# A helical minibinder against L-rhamnose mutarotase

The starting design is a 72-residue, three-helix minibinder that rests its first two helices against an L-rhamnose mutarotase from Alphaproteobacteria.

Target sequence: MSNAMPAPTTRHVLLLDIHPDDANVSAYRDWHRAGGPPEAITRSIRQSGIVSLEIWHMFDRLAMVMETAPGFSFEAKAAADAADPDVQAWEALMDQFQRRLPSAPTDTKWVRAQRIYSLDDQP

Starting binder sequence: MTDEEIEAHLQQIEPTLDVLEALVAGGKNTKTVQKMKEFTFRRFIDFAAENGAEAEELAIRMRKIFNEFRAQ

Predicted structure:
């Protein structure tokens, strides 16, 4: 009954590394400031069913926290990205800043983390 | 700074340039693609400036390649 009752969002946490030299981190942060990303990138994210997305940085680590509406699919997002030249260009640029996690599968950048604790699950 | 070291730096950005060139060749030279090309070239120019006159000769060659992408 999704249109009669709003469904909750799903939270995802994804990890990636960044080359940690100051110039690289500074340029990466600048690209992500308000108005930094091309408008086409923000539109693509919103159109995919992502309702909230934040990227957090410490040392050589990035953490993405995002919330998705029902019907969101990582596979559908990936297919849309592969068909969008603006996203392709953006991801190619982002590859210059980012560093894959050592254990990530070969074709994966952002790796989905497993939630192992929730306070709501506790008695 | 050797030509081999400068070429190694060019090779680090080459995957980005390959993607952007393919998009331009396919008729997808959007404003985003243009902006990403300009930023990538600027990073190379910054590297060349930090490494002296030898990098300037290679930066001239890189500028020619970059301008081919922008002429689309």
């Amino acid at each position: 009954m999704s249109n009669a009752m709003p469904a909750p969002t799903t939270r995802h946490v994804l990890l990636l590394d960044i080359h940690p030299d100051d110039a690289n981190v500074s340029a990466y942060r600048d690209w992500h400031r308000a108005g930094g990303p091309p408008e086409a990138i923000t539109r693509s994210i919103r159109q995919s069913g992502i309702v909230s997305l934040e990227i957090w940085h410490m040392f050589d680590r990035l953490a993405m926290v995002m919330e998705t509406a029902p019907g969101f699919s990582f596979e559908a997002k990936a297919a849309a990205d592969a068909a969008d030249p603006d996203v392709q260009a953006w991801e190619a640029l982002m590859d210059q800043f980012q560093r894959r996690l050592p254990s990530a599968p070969t074709d994966t950048k952002w790796v989905r983390a497993q939630r192992i604790y929730s306070l709501d699950d506790q008695p | 700074m050797t030509d081999e070291e400068i070429e190694a730096h060019l090779q680090q950005i080459e995957p980005t340039l390959d993607v952007l060139e393919a998009l331009v060749a396919g008729g997808k030279n959007t404003k985003t693609v243009q902006k990403m090309k300009e930023f990538t070239f600027r990073r190379f120019i910054d590297f060349a400036a930090e490494n002296g006159a030898e990098a300037e000769e290679l930066a001239i060659r890189m500028r020619k390649i970059f301008n081919e992408f922008r002429a689309q």

On binder helix 1, T16, V19, L20 and L23 follow the target surface from P85 to Q96. In the binder's next loop, K28 meets target P85 and T30 hydrogen-bonds to target D86. Helix 2 sets T32 against target P38 and D86, M36 and F39 against a hydrophobic patch around target W31 and L93, and R43 in hydrogen bonds with target N24 and Q96.

All structures and outcomes here come from computational prediction, not from experiment. Each mutant of the binder is built on, and compared with, the best design so far, called the working design.

## The target's W31 patch and the binder's third helix

K35Y, in helix 2, ranks worse than the starting design. The tyrosine lies against target W31 as the lysine did, and binder M36 gains a contact with target P38. These contacts do not explain the decline, and the mutation is dropped.

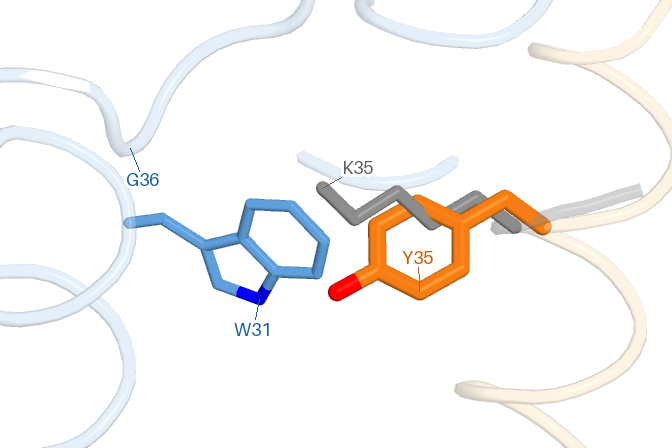
K35Y beside target W31 and G36, with the old side chain in gray, the new one in orange and target residues in blue. Only one of the repeated predictions is pictured each time, with dashes for its possible hydrogen bonds; some don't hold up in repeat predictions, and the text doesn't count them.

I65S improves predicted binding and is carried forward. Neither isoleucine nor serine at this helix 3 position keeps contact with the target, so the effect is presumably indirect. The new working design does sit somewhat differently: binder H9 and Q12 lie against target A23, while binder K35 and R43 form salt bridges with target E39 and D30, respectively.

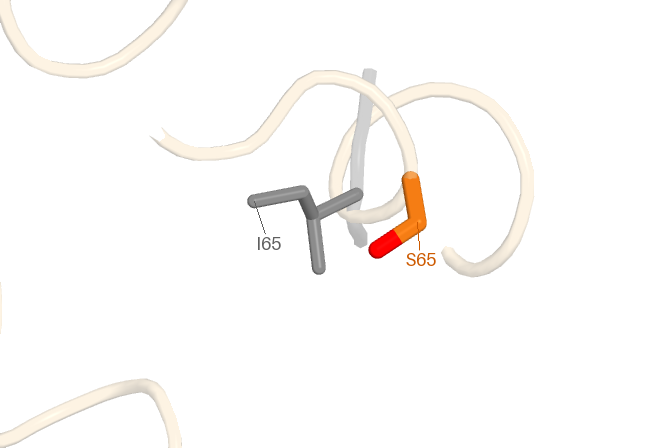
I65S, with the old binder laid onto the new pose and no target residue near enough to draw.

## The target surface from A23 to E39

H9Y/Q12F/L23R/K35A ranks far worse and is discarded. In the working design, H9 and Q12 cover target A23, Q12 also reaches target A27, and L23 rests on target A89. The mutant cannot be placed reliably on the target. Aromatic rings may crowd the close approach to these alanines, arginine brings charge to a nonpolar contact, and alanine cannot keep the salt bridge to target E39, but the effects cannot be separated.

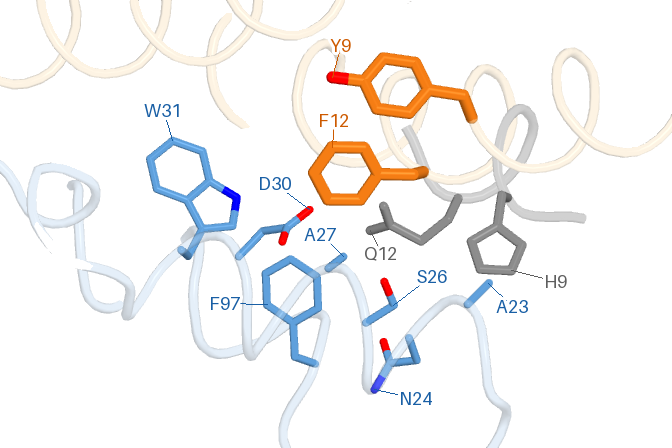
Q12F and H9Y among target residues including A23, N24, A27 and F97.

With H9Y/P15T/V33W/K35H, predicted binding is essentially unchanged. Binder H35 exchanges the salt bridge for hydrogen bonds to the backbone of target G35 and G36, and lies against target P37 and P38. Elsewhere the binder's contacts thin out: Y9 only grazes target A23, W33 finds no steady partner, and V19 leaves target A92. Position 15 remains marginal. Gains and losses may cancel, and none of the mutations is kept.

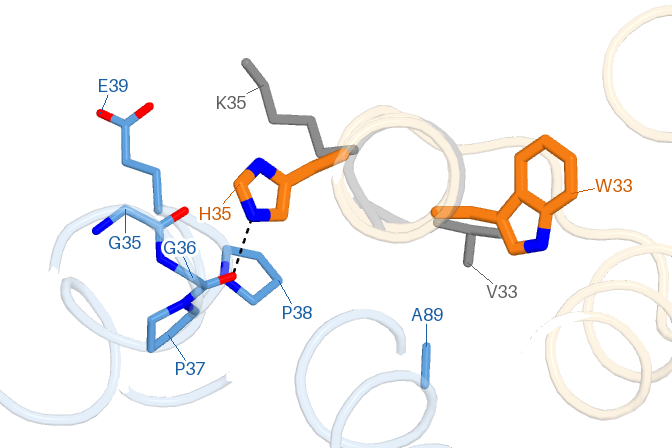
K35H and V33W with target G35 to E39 and A89.

Q12L/M36Q/F39V/D46E greatly reduces predicted binding and is rejected. No dependable pose emerges, so only the former contacts offer clues. Binder M36 sits among target W31, P38, A89, W90 and L93, and binder F39 covers target D30, W31 and G36. A polar amide and a short valine would probably fill this largely hydrophobic site poorly. Q12L also alters a contact and may contribute, whereas binder D46 has no steady contact to lose.

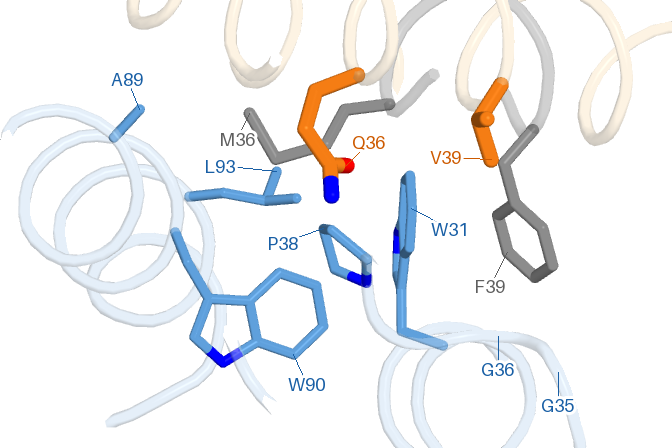
M36Q and F39V with target residues including W31, P38, W90 and L93.

A8L/T32V/R43V/D46K also ranks far worse and is set aside. Its position on the target is uncertain, but it removes two polar anchors: the hydroxyl of binder T32, a residue that hydrogen-bonds to target D86, and the charge of binder R43, which pairs with target D30. Leaving these aspartates without partners is a plausible cause, since binder A8 and D46 make little or no contact.

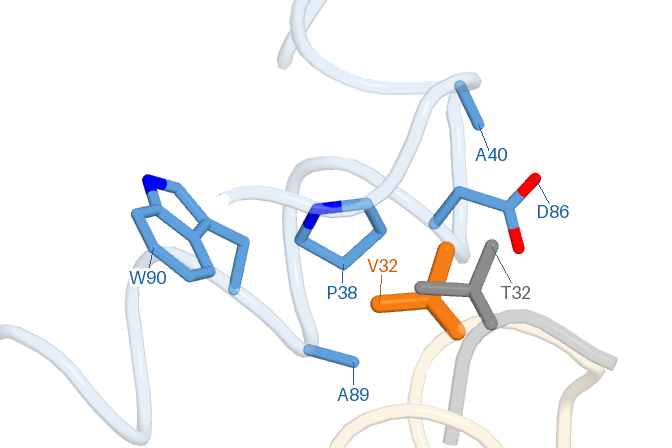
T32V with target P38, A40, D86, A89 and W90.

P15R/K35Y ranks better and becomes the working design. Binder R15, like the proline, only brushes target Q96. Binder Y35 gives up the salt bridge, hydrogen-bonds to the backbone of target G35 and G36, and rests against target G36 and P38. Glycines leave their backbone accessible, which suits a flat ring with a polar tip.

The same tyrosine ranks worse in the starting design, where it meets target W31 instead, so its value may depend on the pose. Removing a proline from helix 1 could also help, and neither mutation can take sole credit.

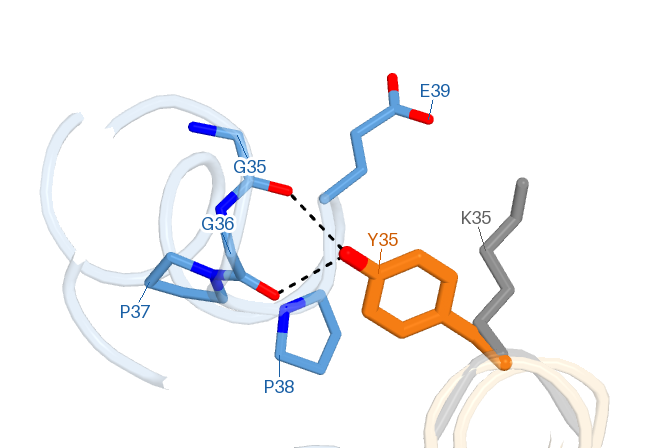
K35Y beside target G35, G36, P37, P38 and E39.

## The target surface from P85 to F97

T16L/T32F sharply reduces predicted binding and is not retained. Both threonines make hydrogen bonds in the working design, T16 to target Q96 and T32 to target D86, and neither new side chain can form one. The mutant has no well-defined pose, though phenylalanine may simply be too large for the space beside target P38 and D86.

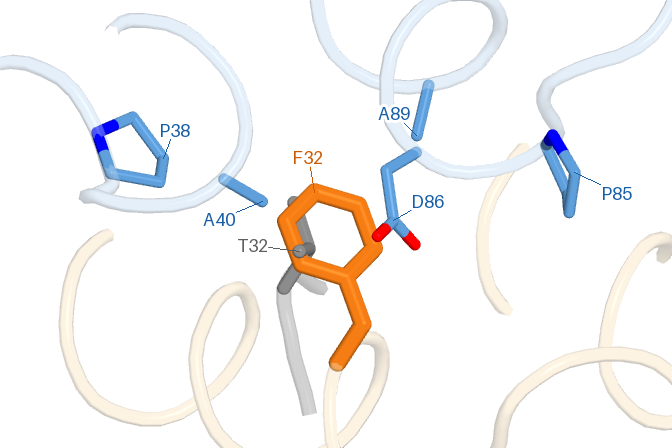
T32F with target P38, A40, P85, D86 and A89.

T16E/T32G/Y35H/F69L ranks about level with the working design, which stays in place. Each altered interface position still has a polar partner, which may explain the tolerance. Binder E16 hydrogen-bonds to target W31 in place of Q96, binder G32 reaches target D86 through its own backbone, and binder H35 preserves the bonds to target G35 and G36. Position 69, in helix 3, stays out of contact.

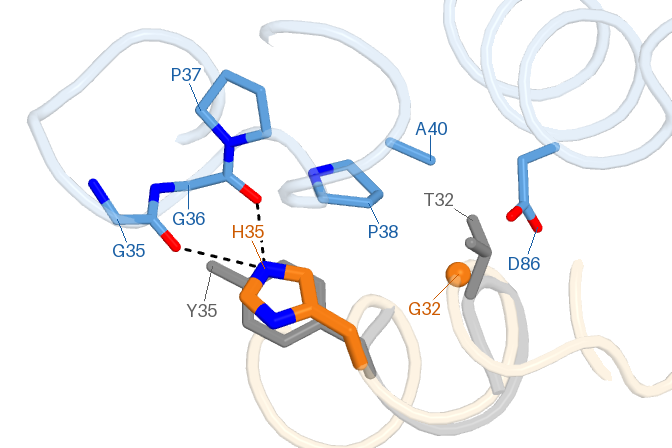
Y35H and T32G with target G35 to P38, A40 and D86.

For R15Y/L23F/V33A/F39M, predicted binding is much reduced, and the mutant is dropped. Helix 1 nevertheless makes new contacts: Y15 hydrogen-bonds to target Q96, and F23 spreads over target Q88, A89 and A92. Position 33 remains peripheral. However, binder M39 retains only target W31, where phenylalanine also covered target D30, R33 and G36, and binder Q12 loses target A27. The gains may fail to compensate for losing that broad aromatic contact, although F39M is not tested alone.

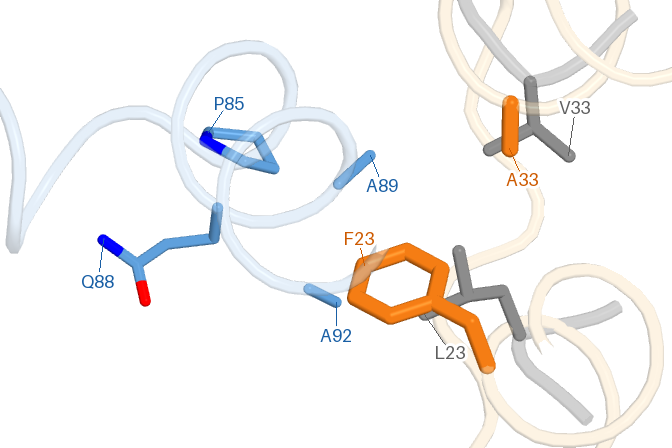
L23F and V33A with target P85, Q88, A89 and A92.

K28V makes no appreciable difference to predicted binding and is not adopted. The lysine in this binder loop has no steady partner in the working design, and valine only skims target P85. Binder M36 loses its contact with target L93 without evident cost.

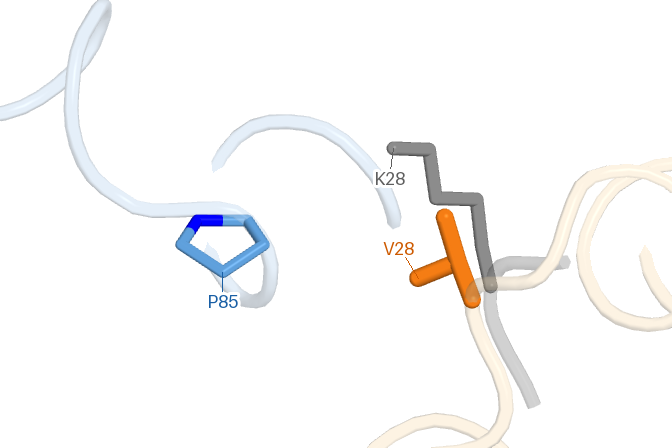
K28V near target P85.

T16E alone ranks about the same, so the working design keeps its threonine. Glutamate trades the hydrogen bond to target Q96 for one to target W31, whose indole NH is a natural donor to a carboxylate. Its longer chain touches target F97 as well as L93, while binder M36 loses target L93. The exchange appears to be an even one.

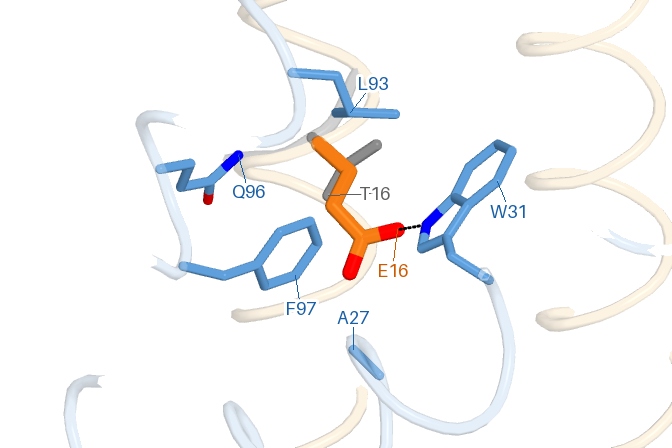
T16E with target A27, W31, L93, Q96 and F97.

## The central site around target W31, P38 and L93

R15Q/V19Y/T32Y/T40F ranks far worse and is discarded. It introduces large rings where smaller binder residues sit: V19 against target A92 and Q96, T32 against target P38 and D86, and T40 at the edge of target W31. Without a trustworthy pose, crowding remains an inference, but it agrees with the result for the mutant carrying T32F.

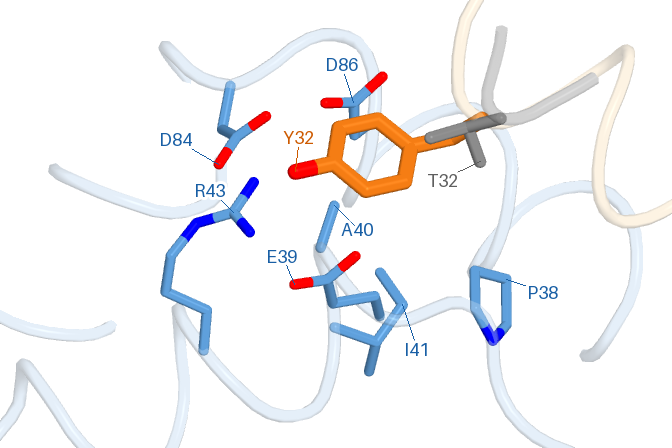
T32Y, with the mutant laid onto the earlier design's pose, near target residues including P38, E39, A40 and D86.

T32G by itself leaves predicted binding about where it was and is not carried forward. Glycine loses the threonine's packing against target P38 and D86 but holds the aspartate through a backbone hydrogen bond, and binder T30 gains target P85. The threonine side chain is therefore dispensable here. What seems to matter is a compact residue that preserves a hydrogen bond to target D86.

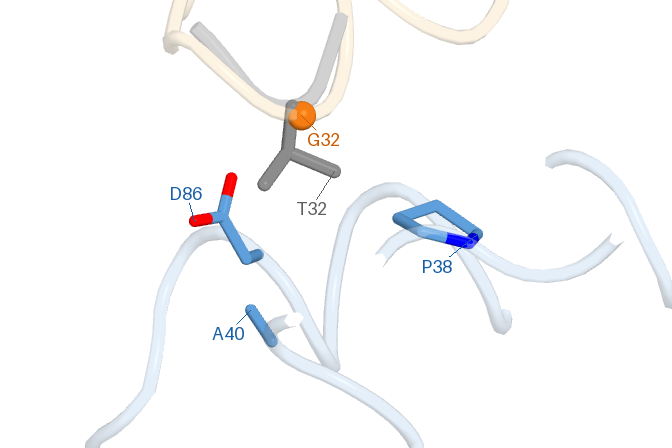
T32G with target P38, A40 and D86.

With V33F/M36R, predicted binding is greatly reduced, and the working design stands. Binder V33 only grazes target A89, whereas M36 occupies the hydrophobic site lined by target W31, W90 and their neighbours. The mutant has no reliable placement. Burying arginine there would probably be costly, in line with the mutant carrying M36Q, although the added bulk at position 33 may contribute.

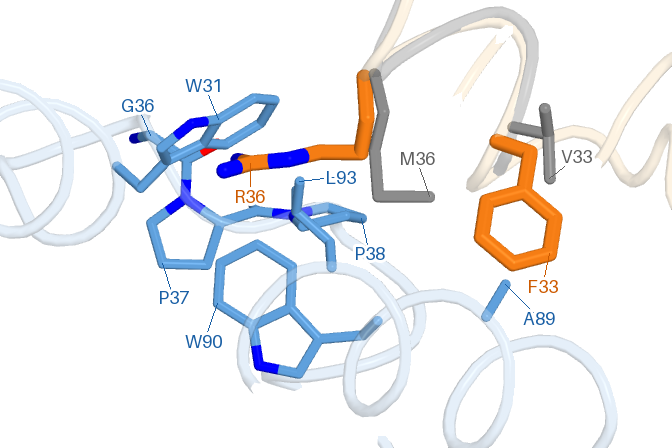
M36R and V33F, with the mutant laid onto the earlier design's pose, among target residues including W31, P38, A89, W90 and L93.

T16E/I45E/E56S/F69L improves predicted binding, and all four mutations are kept. Binder E16 again exchanges its bond to target Q96 for one to W31 and lies against target L93 and F97. Helix 1 also extends its contacts, with Q12 reaching target N24 and V19 reaching target L93. Binder positions 45, 56 and 69 have no steady target contact before or after. Because T16E alone is neutral, the gain appears to need at least one of these other mutations, perhaps through an effect on the helical bundle.

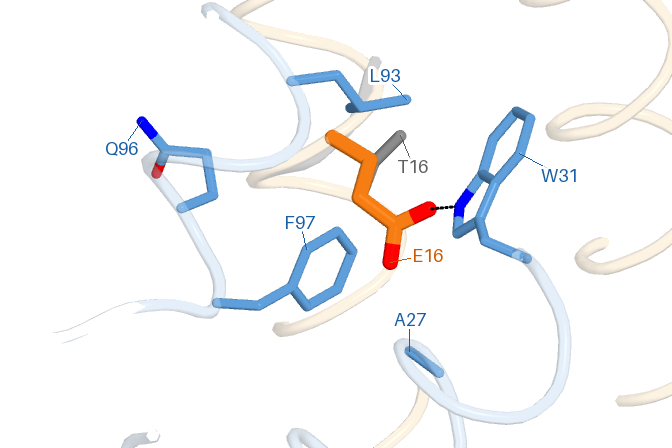
T16E among target A27, W31, L93, Q96 and F97.

## The interface as a whole

This mutant is the best design overall. It carries P15R/T16E/K35Y/I45E/E56S/I65S/F69L, ranks far better than the start and has a confidently predicted interface.

Final binder sequence: MTDEEIEAHLQQIERELDVLEALVAGGKNTKTVQYMKEFTFRRFEDFAAENGAEASELAIRMRKSFNELRAQ

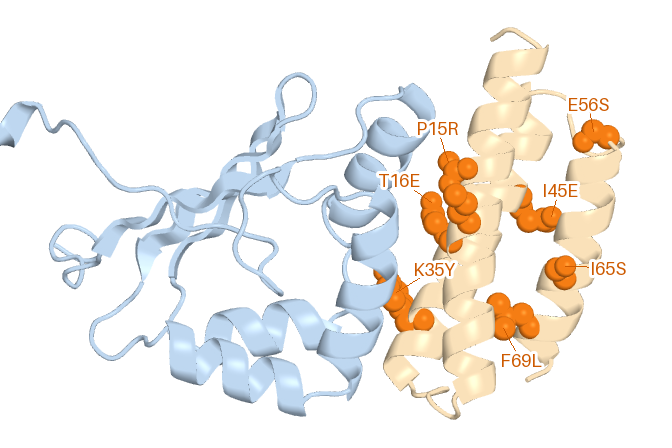
The whole final complex, with the target in pale blue, the binder in pale orange and side chains that differ from the start as orange spheres.

The predictions favor a hydrophobic centre on binder helix 2, with methionine at 36 against target W31 and W90 and phenylalanine at 39 spanning target W31 and the adjacent loop. Polar contacts surround this centre. Position 32 accepts threonine or glycine bonded to target D86, position 35 accepts tyrosine or histidine bonded to the backbone of target G35 and G36, and arginine at 43 pairs with target D30. On helix 1, H9 and Q12 cover the region around target A23, glutamate or threonine at 16 supplies a hydrogen bond, and aliphatic V19 and L23 follow the target helix from A89 to Q96.

The predictions argue against polar or charged residues at binder position 36, smaller nonaromatic residues at 39, large rings at 32, and removing the partners of both target aspartates together. Each warning rests on mutants with several changes. Extra contacts do not by themselves improve predicted binding, while positions outside the interface can, and a mutation that ranks worse in one pose may be worth revisiting in another.